# Recognition of a DUF3168 protein by a helical minibinder

A leucine sits in a loop at the edge of a sheet in the target, a DUF3168 domain-containing protein from Massilia. Around it lie valines, serines and arginines, and farther along the site is a glycine-rich loop. The binder is an 88-residue miniprotein. All structures and binding outcomes described here are computed predictions, and none comes from an assay.

Target sequence: MSTLIIRALLAGAADLGVPDSQILSGAPQATPAALPALYVAELDCVPEPGAGTRGDAALVTARVQVTAVSTGYDQTKTLLASVRRACNLQSGRIAGLDVVSVVREQTGPDVTDDAGAFRQSLDFGVTYYEAD

Starting binder: SSEEEEVVSEELMDEYFERAVEVLEERAEESDGPISEKDLRFMIRILGKILRQFIRSAREDEVSLEEAKEFLPYLIKEAKDLVERYLQ

At the outset, the binder's second and third helices, with the loop joining them, form the interface. Each round makes substitutions in the parent sequence, meaning the best binder so far.

## Round 1: E78V

Predicted binding by the E78V variant far surpasses that of the parent sequence. Glu78, in the binder's third helix, hydrogen-bonds to target Ser91. Valine gives up that bond and only grazes target Val100, but binder Leu82 now settles against Val100 too. Removing a charge beside this nonpolar residue probably makes the surface easier to bury. E78V is carried forward.

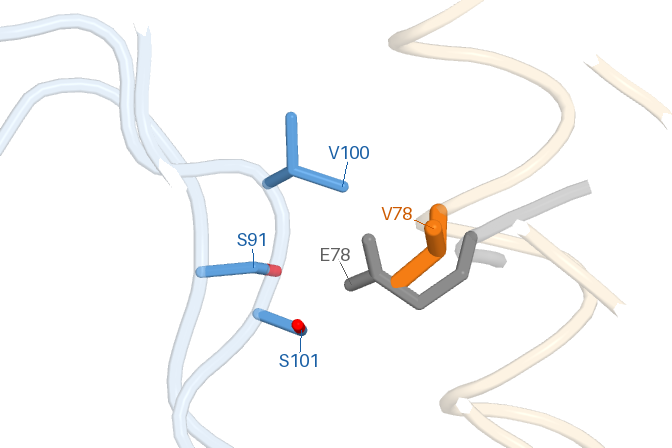
E78V, with the old side chain in gray, the new one in orange, and target Ser91, Val100 and Ser101 in blue. The close-ups each come from a single predicted structure, whose polar contacts are dashed; the description keeps to bonds found in a majority of the models.

## Round 2: Y74F

Against the parent sequence, Y74F likely ties in predicted binding. In the third helix, Tyr74 lies over target Leu89, Gln90 and Ser101 and hydrogen-bonds to the backbone of Gln90 and Val102. Phenylalanine loses those bonds, keeps the packing and reaches target Val103. The hydroxyl appears dispensable, perhaps because its bonds only repay the cost of shedding water. The parent is unchanged.

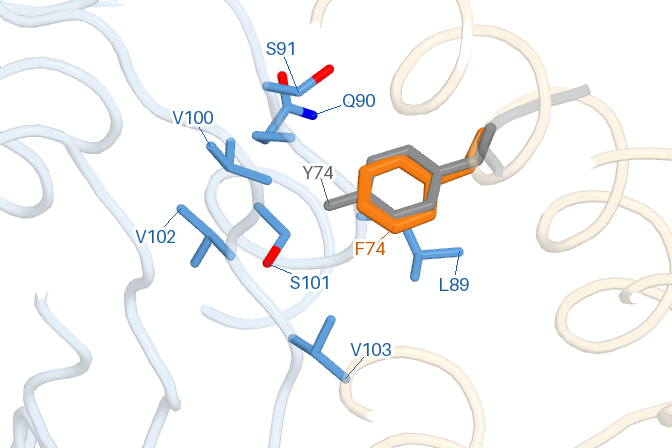
Y74F among target Leu89, Gln90, Ser101, Val102 and Val103.

## Round 3: V8I, I55L and Y74F

The computed consequence of V8I, I55L and Y74F is preserved binding. Binder positions 8, in a loop, and 55, in the second helix, make no lasting target contact before or after. Phe74 behaves as before. Binder Glu62 and Glu67 pick up target Arg84 without evident net benefit, and the parent stays.

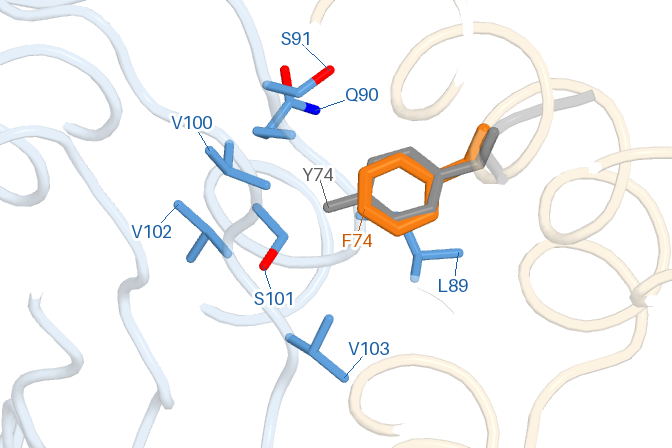
Y74F in the triple variant, near target Leu89, Gln90, Ser101 and Val103.

## Round 4: K49R

The K49R variant is predicted to associate with the target about as readily as the parent sequence. Lys49, in the binder's second helix, forms a salt bridge with target Glu48. Arginine retains it and adds hydrogen bonds to target Thr61 and Thr127. Either cation seems to serve, and the extra bonds bring no clear return. Lysine is kept.

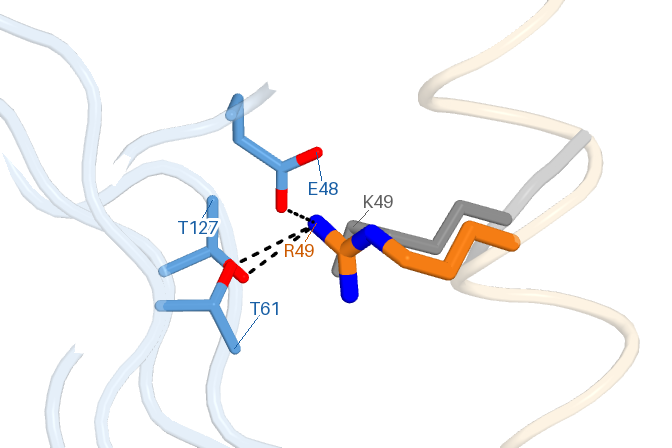
K49R with target Glu48, Thr61 and Thr127.

## Round 5: I50Y, D61K and Y74S

Modelled binding by the I50Y, D61K and Y74S variant resembles that of the parent sequence. Ser74 abandons the ring's packing and makes a hydrogen bond to the backbone of target Leu89. In the second helix, where Ile50 touches only target Ser101, tyrosine also covers Leu89 and Val103, so one ring may stand in for the other. In the connecting loop, Lys61 loses the aspartate's links to target Arg104 and Thr107, while binder Glu62 and Glu67 engage target Arg84. None of the substitutions is retained.

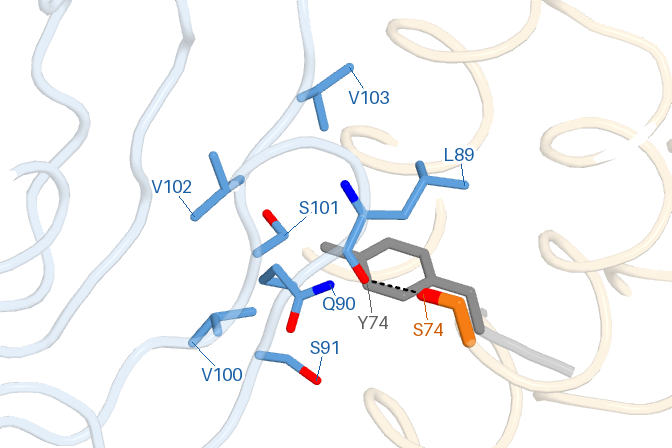
Y74S beside target Leu89, Gln90, Ser101 and Val103.

## Round 6: G33I, F71L and Y74F

Against the parent sequence, G33I, F71L and Y74F together are predicted to win on binding. Ile33 gives a previously uninvolved binder loop a contact with target Arg54. Leu71, in the third helix, retreats from target Leu89, which binder Phe54 now meets, and Phe74 again reaches Val103. Binder Asp61 gains a salt bridge to target Arg84.

Since Y74F alone is neutral, the gain presumably involves the other substitutions or their combination, but no variant separates them. All three enter the parent sequence.

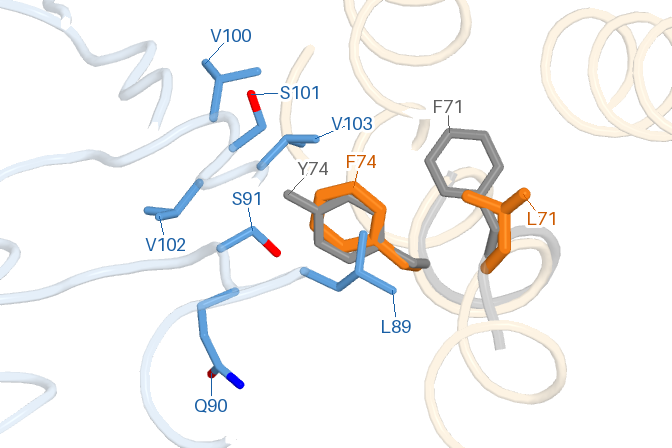
Y74F and F71L near target Leu89, Gln90, Ser101 and Val103.

## Round 7: E70M, K77G and L87V

The expected consequence of E70M, K77G and L87V is essentially unchanged binding. Met70 rests on target Leu89, which the glutamate only skims. Gly77 forfeits the lysine's hydrogen bonds to target Ser91, and position 87 brushes target Arg54 with either side chain. These third-helix changes may offset one another, or each may matter little. The parent stands.

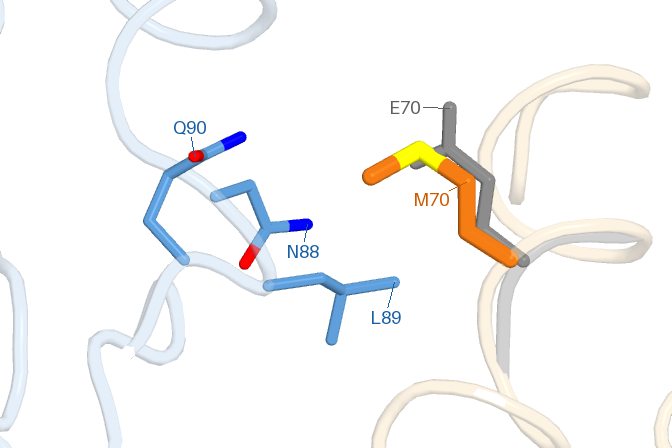
E70M next to target Asn88, Leu89 and Gln90.

## Round 8: K49I

The K49I variant is predicted to associate less readily than the parent sequence. Isoleucine still touches target Glu48 but cannot form a salt bridge, and binder Phe42 and Ile46 lose contact with that glutamate. Binder Arg45 takes over the pairing, apparently without making up the loss. With arginine tolerated in round 4, this suggests a preference for positive charge at position 49. Lys49 stays.

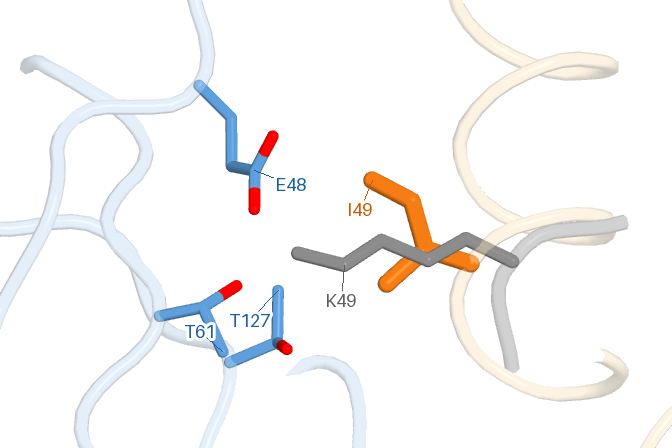
K49I facing target Glu48, Thr61 and Thr127.

## Round 9: E26K

Computed binding by the E26K variant trails that of the parent sequence. Position 26, in the binder's first helix, has no persistent target contact as either residue. Binder Ser57 and Asp61 lose bonds to target Arg104 and Arg84, but the contacts do not explain how this charge reversal would cause that. Glu26 remains.

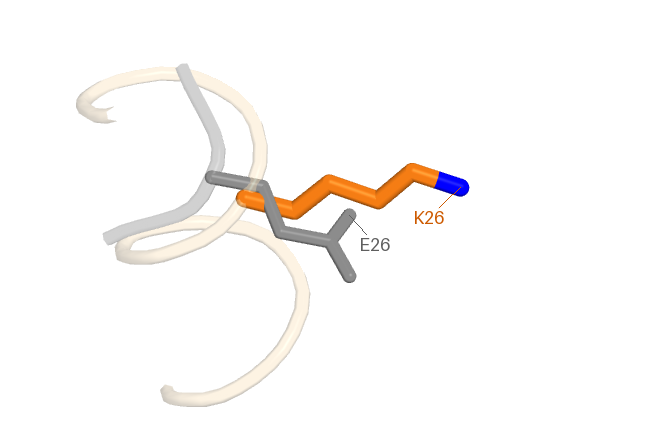
E26K, with no target residue near enough to be drawn.

## Round 10: F74V

Against the parent sequence, F74V loses heavily in predicted binding. The phenyl ring spans target Leu89, Gln90, Ser101 and Val103, whereas valine scarcely reaches Leu89. Several bonds to target Arg84 and Arg104 also vanish. Hydrophobicity alone seems insufficient: the patch appears to need the breadth of a ring, which Tyr50 may have supplied when serine occupied this position in round 5. Phe74 is kept.

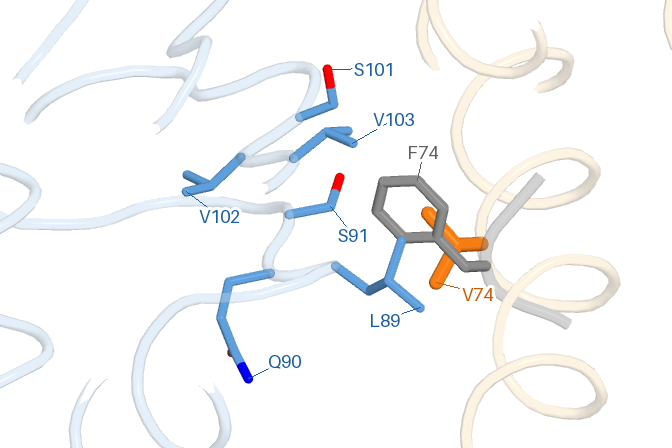
F74V over target Leu89, Gln90, Ser101 and Val103.

## Round 11: F42V

The predicted consequence of F42V is weakened binding. From the second helix, Phe42 covers the target loop from Glu48 to Gly52, along with Leu59. Valine reaches only Gly50 and Ala51, and binder Ile46 loses its hold on target Glu48 and Leu59. A glycine-rich loop exposes its backbone, which a flat ring probably covers better than a short, branched side chain. The substitution is dropped.

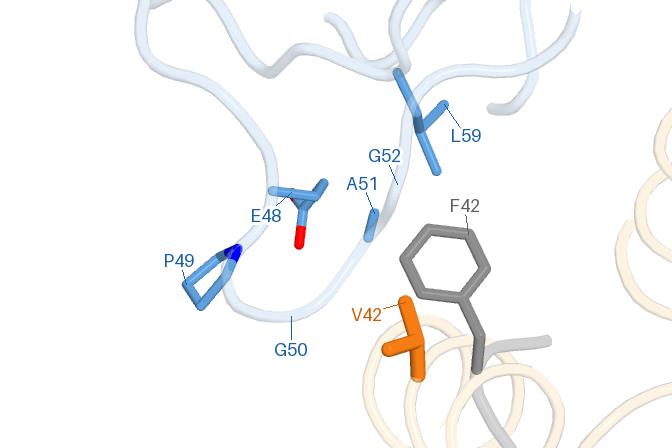
F42V against target Glu48 through Gly52 and Leu59.

## Round 12: S57T, E67K and L71Y

The S57T, E67K and L71Y variant is predicted to associate far less readily than the parent sequence. Binder Glu67, in the third helix, pairs with target Arg84 and Arg104 and hydrogen-bonds to Asn88; lysine does none of this. Thr57, in the second helix, touches target Arg104 and Glu105 but lacks the serine's backbone hydrogen bond, and Tyr71 leans on target Leu89. Reversing a charge beside two arginines is a plausible cause, though it is not tested alone. The parent is retained.

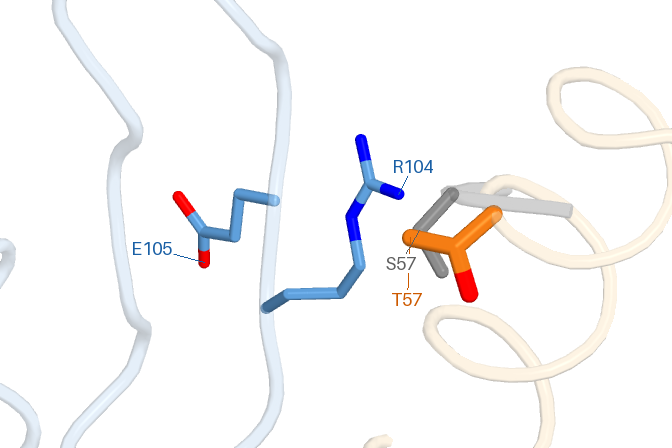
S57T alongside target Arg104 and Glu105.

## Round 13: Q53Y, F74G and V78M

Predicted binding by the Q53Y, F74G and V78M variant falls far short of the parent's. No reliable bound arrangement emerges, so new contacts cannot be described. In the parent, second-helix Gln53 touches target Val103 and hydrogen-bonds to Glu105, while Val78 meets target Val100. Losing the Phe74 ring could be enough, judging by round 10, but the other substitutions may contribute. All are discarded.

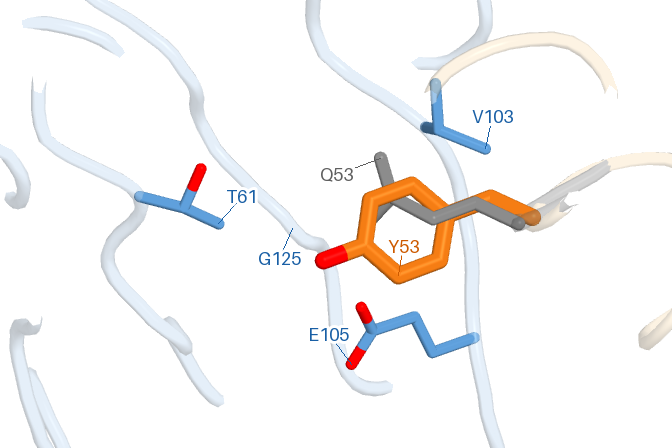
Q53Y in a tentative placement near target Thr61, Val103, Glu105 and Gly125.

## Round 14: R45H

Against the parent sequence, R45H likely loses in modelled binding. Arg45, in the second helix, hydrogen-bonds to the backbone of target Pro49. Histidine, shorter and mostly uncharged, makes only a glancing contact with target Glu48, and binder Ser57 and Asp61 also lose bonds across the interface. Arginine's reach seems useful here, and it stays.

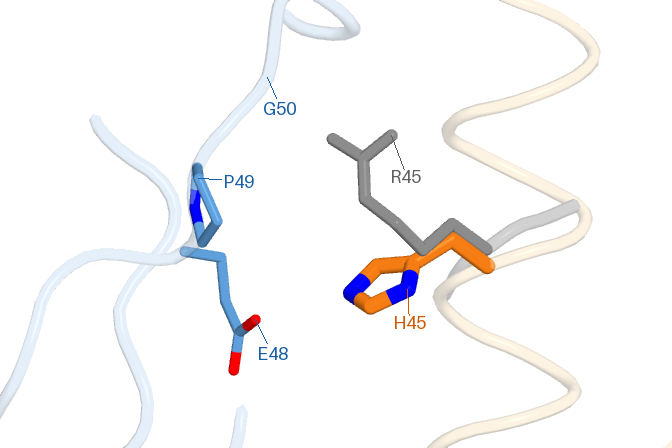
R45H by target Glu48, Pro49 and Gly50.

## Round 15: L71R, K77S and R85W

The computed consequence of L71R, K77S and R85W is greatly weakened binding. Trp85, in the third helix, spreads over target Gly92, Asp98, Val99, Val100 and Tyr129 but sacrifices the arginine's salt bridge to Asp98. Arg71 brings a charge against nonpolar target Leu89, and Ser77 releases target Ser91. Lys77 is also absent in round 7 without net harm, so suspicion falls on the other two substitutions. Broader contact need not mean better recognition, and the parent stands.

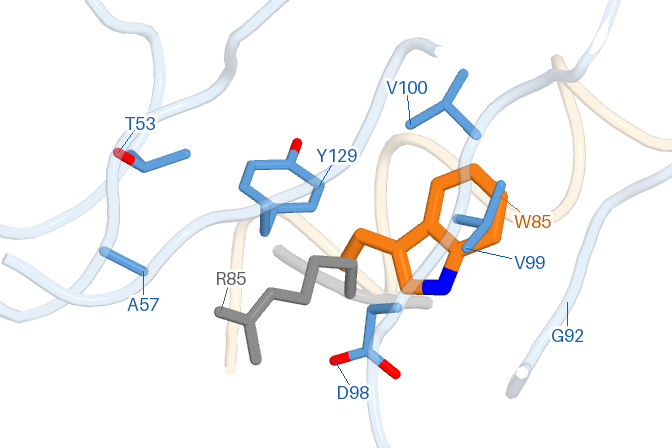
R85W amid target Gly92, Asp98, Val99, Val100 and Tyr129.

## Round 16: D61L

The D61L variant is predicted to associate less readily than the parent sequence. Binder Asp61 bridges target Arg84 and Arg104, whereas leucine merely rests against Arg104. Lost charge pairing is the likely cost. Lysine is tolerated here in round 5, but alongside other substitutions and in a parent lacking the Asp61 bridge to Arg84, so the acid's value may depend on context. Asp61 is kept.

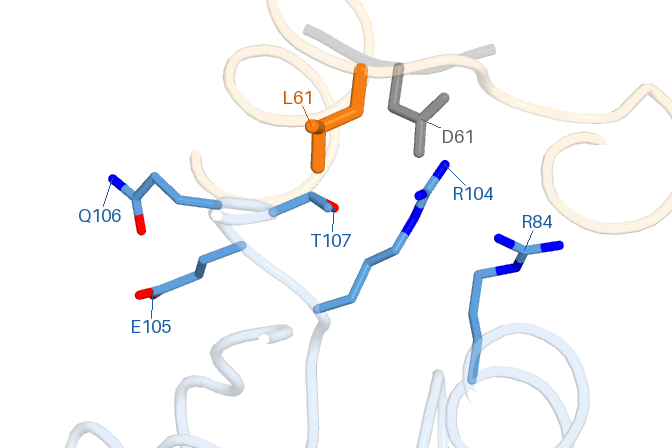
D61L with target Arg84, Arg104 and Thr107.

## The resulting binder

The best design is that of round 6, carrying G33I, F71L, Y74F and E78V. Its predicted binding far exceeds that of the starting binder, and its interface is modelled with confidence.

Final binder: SSEEEEVVSEELMDEYFERAVEVLEERAEESDIPISEKDLRFMIRILGKILRQFIRSAREDEVSLEEAKELLPFLIKVAKDLVERYLQ

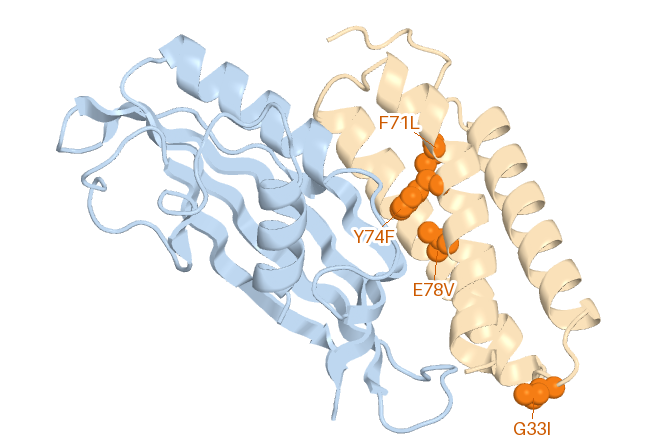
The whole final complex, with the target in pale blue, the binder in pale orange and the side chains that differ from the start as orange spheres.

## What the target wants

The predictions favor aromatic cover in two places: binder Phe42 on the target's glycine-rich loop, and phenylalanine or tyrosine at binder position 74 over target Leu89 and Ser101. Beside target Val100, they strongly prefer valine to glutamate at binder position 78. Binder Ile33 and Leu71 are supported only as part of a combination.

Around these contacts, the predictions favor complementary polar groups: lysine or arginine at binder position 49 for target Glu48, binder Arg45 for the backbone of target Pro49, and binder Asp61 for target Arg84 and Arg104. Binder Glu67, facing the same arginines, and binder Arg85, facing target Asp98, look worth keeping on less direct evidence.

The changes to avoid are shrinking either ring without replacing its coverage, trading salt bridges for nonpolar contact, and assuming that a reversal of charge away from the interface, as at binder Glu26, comes free.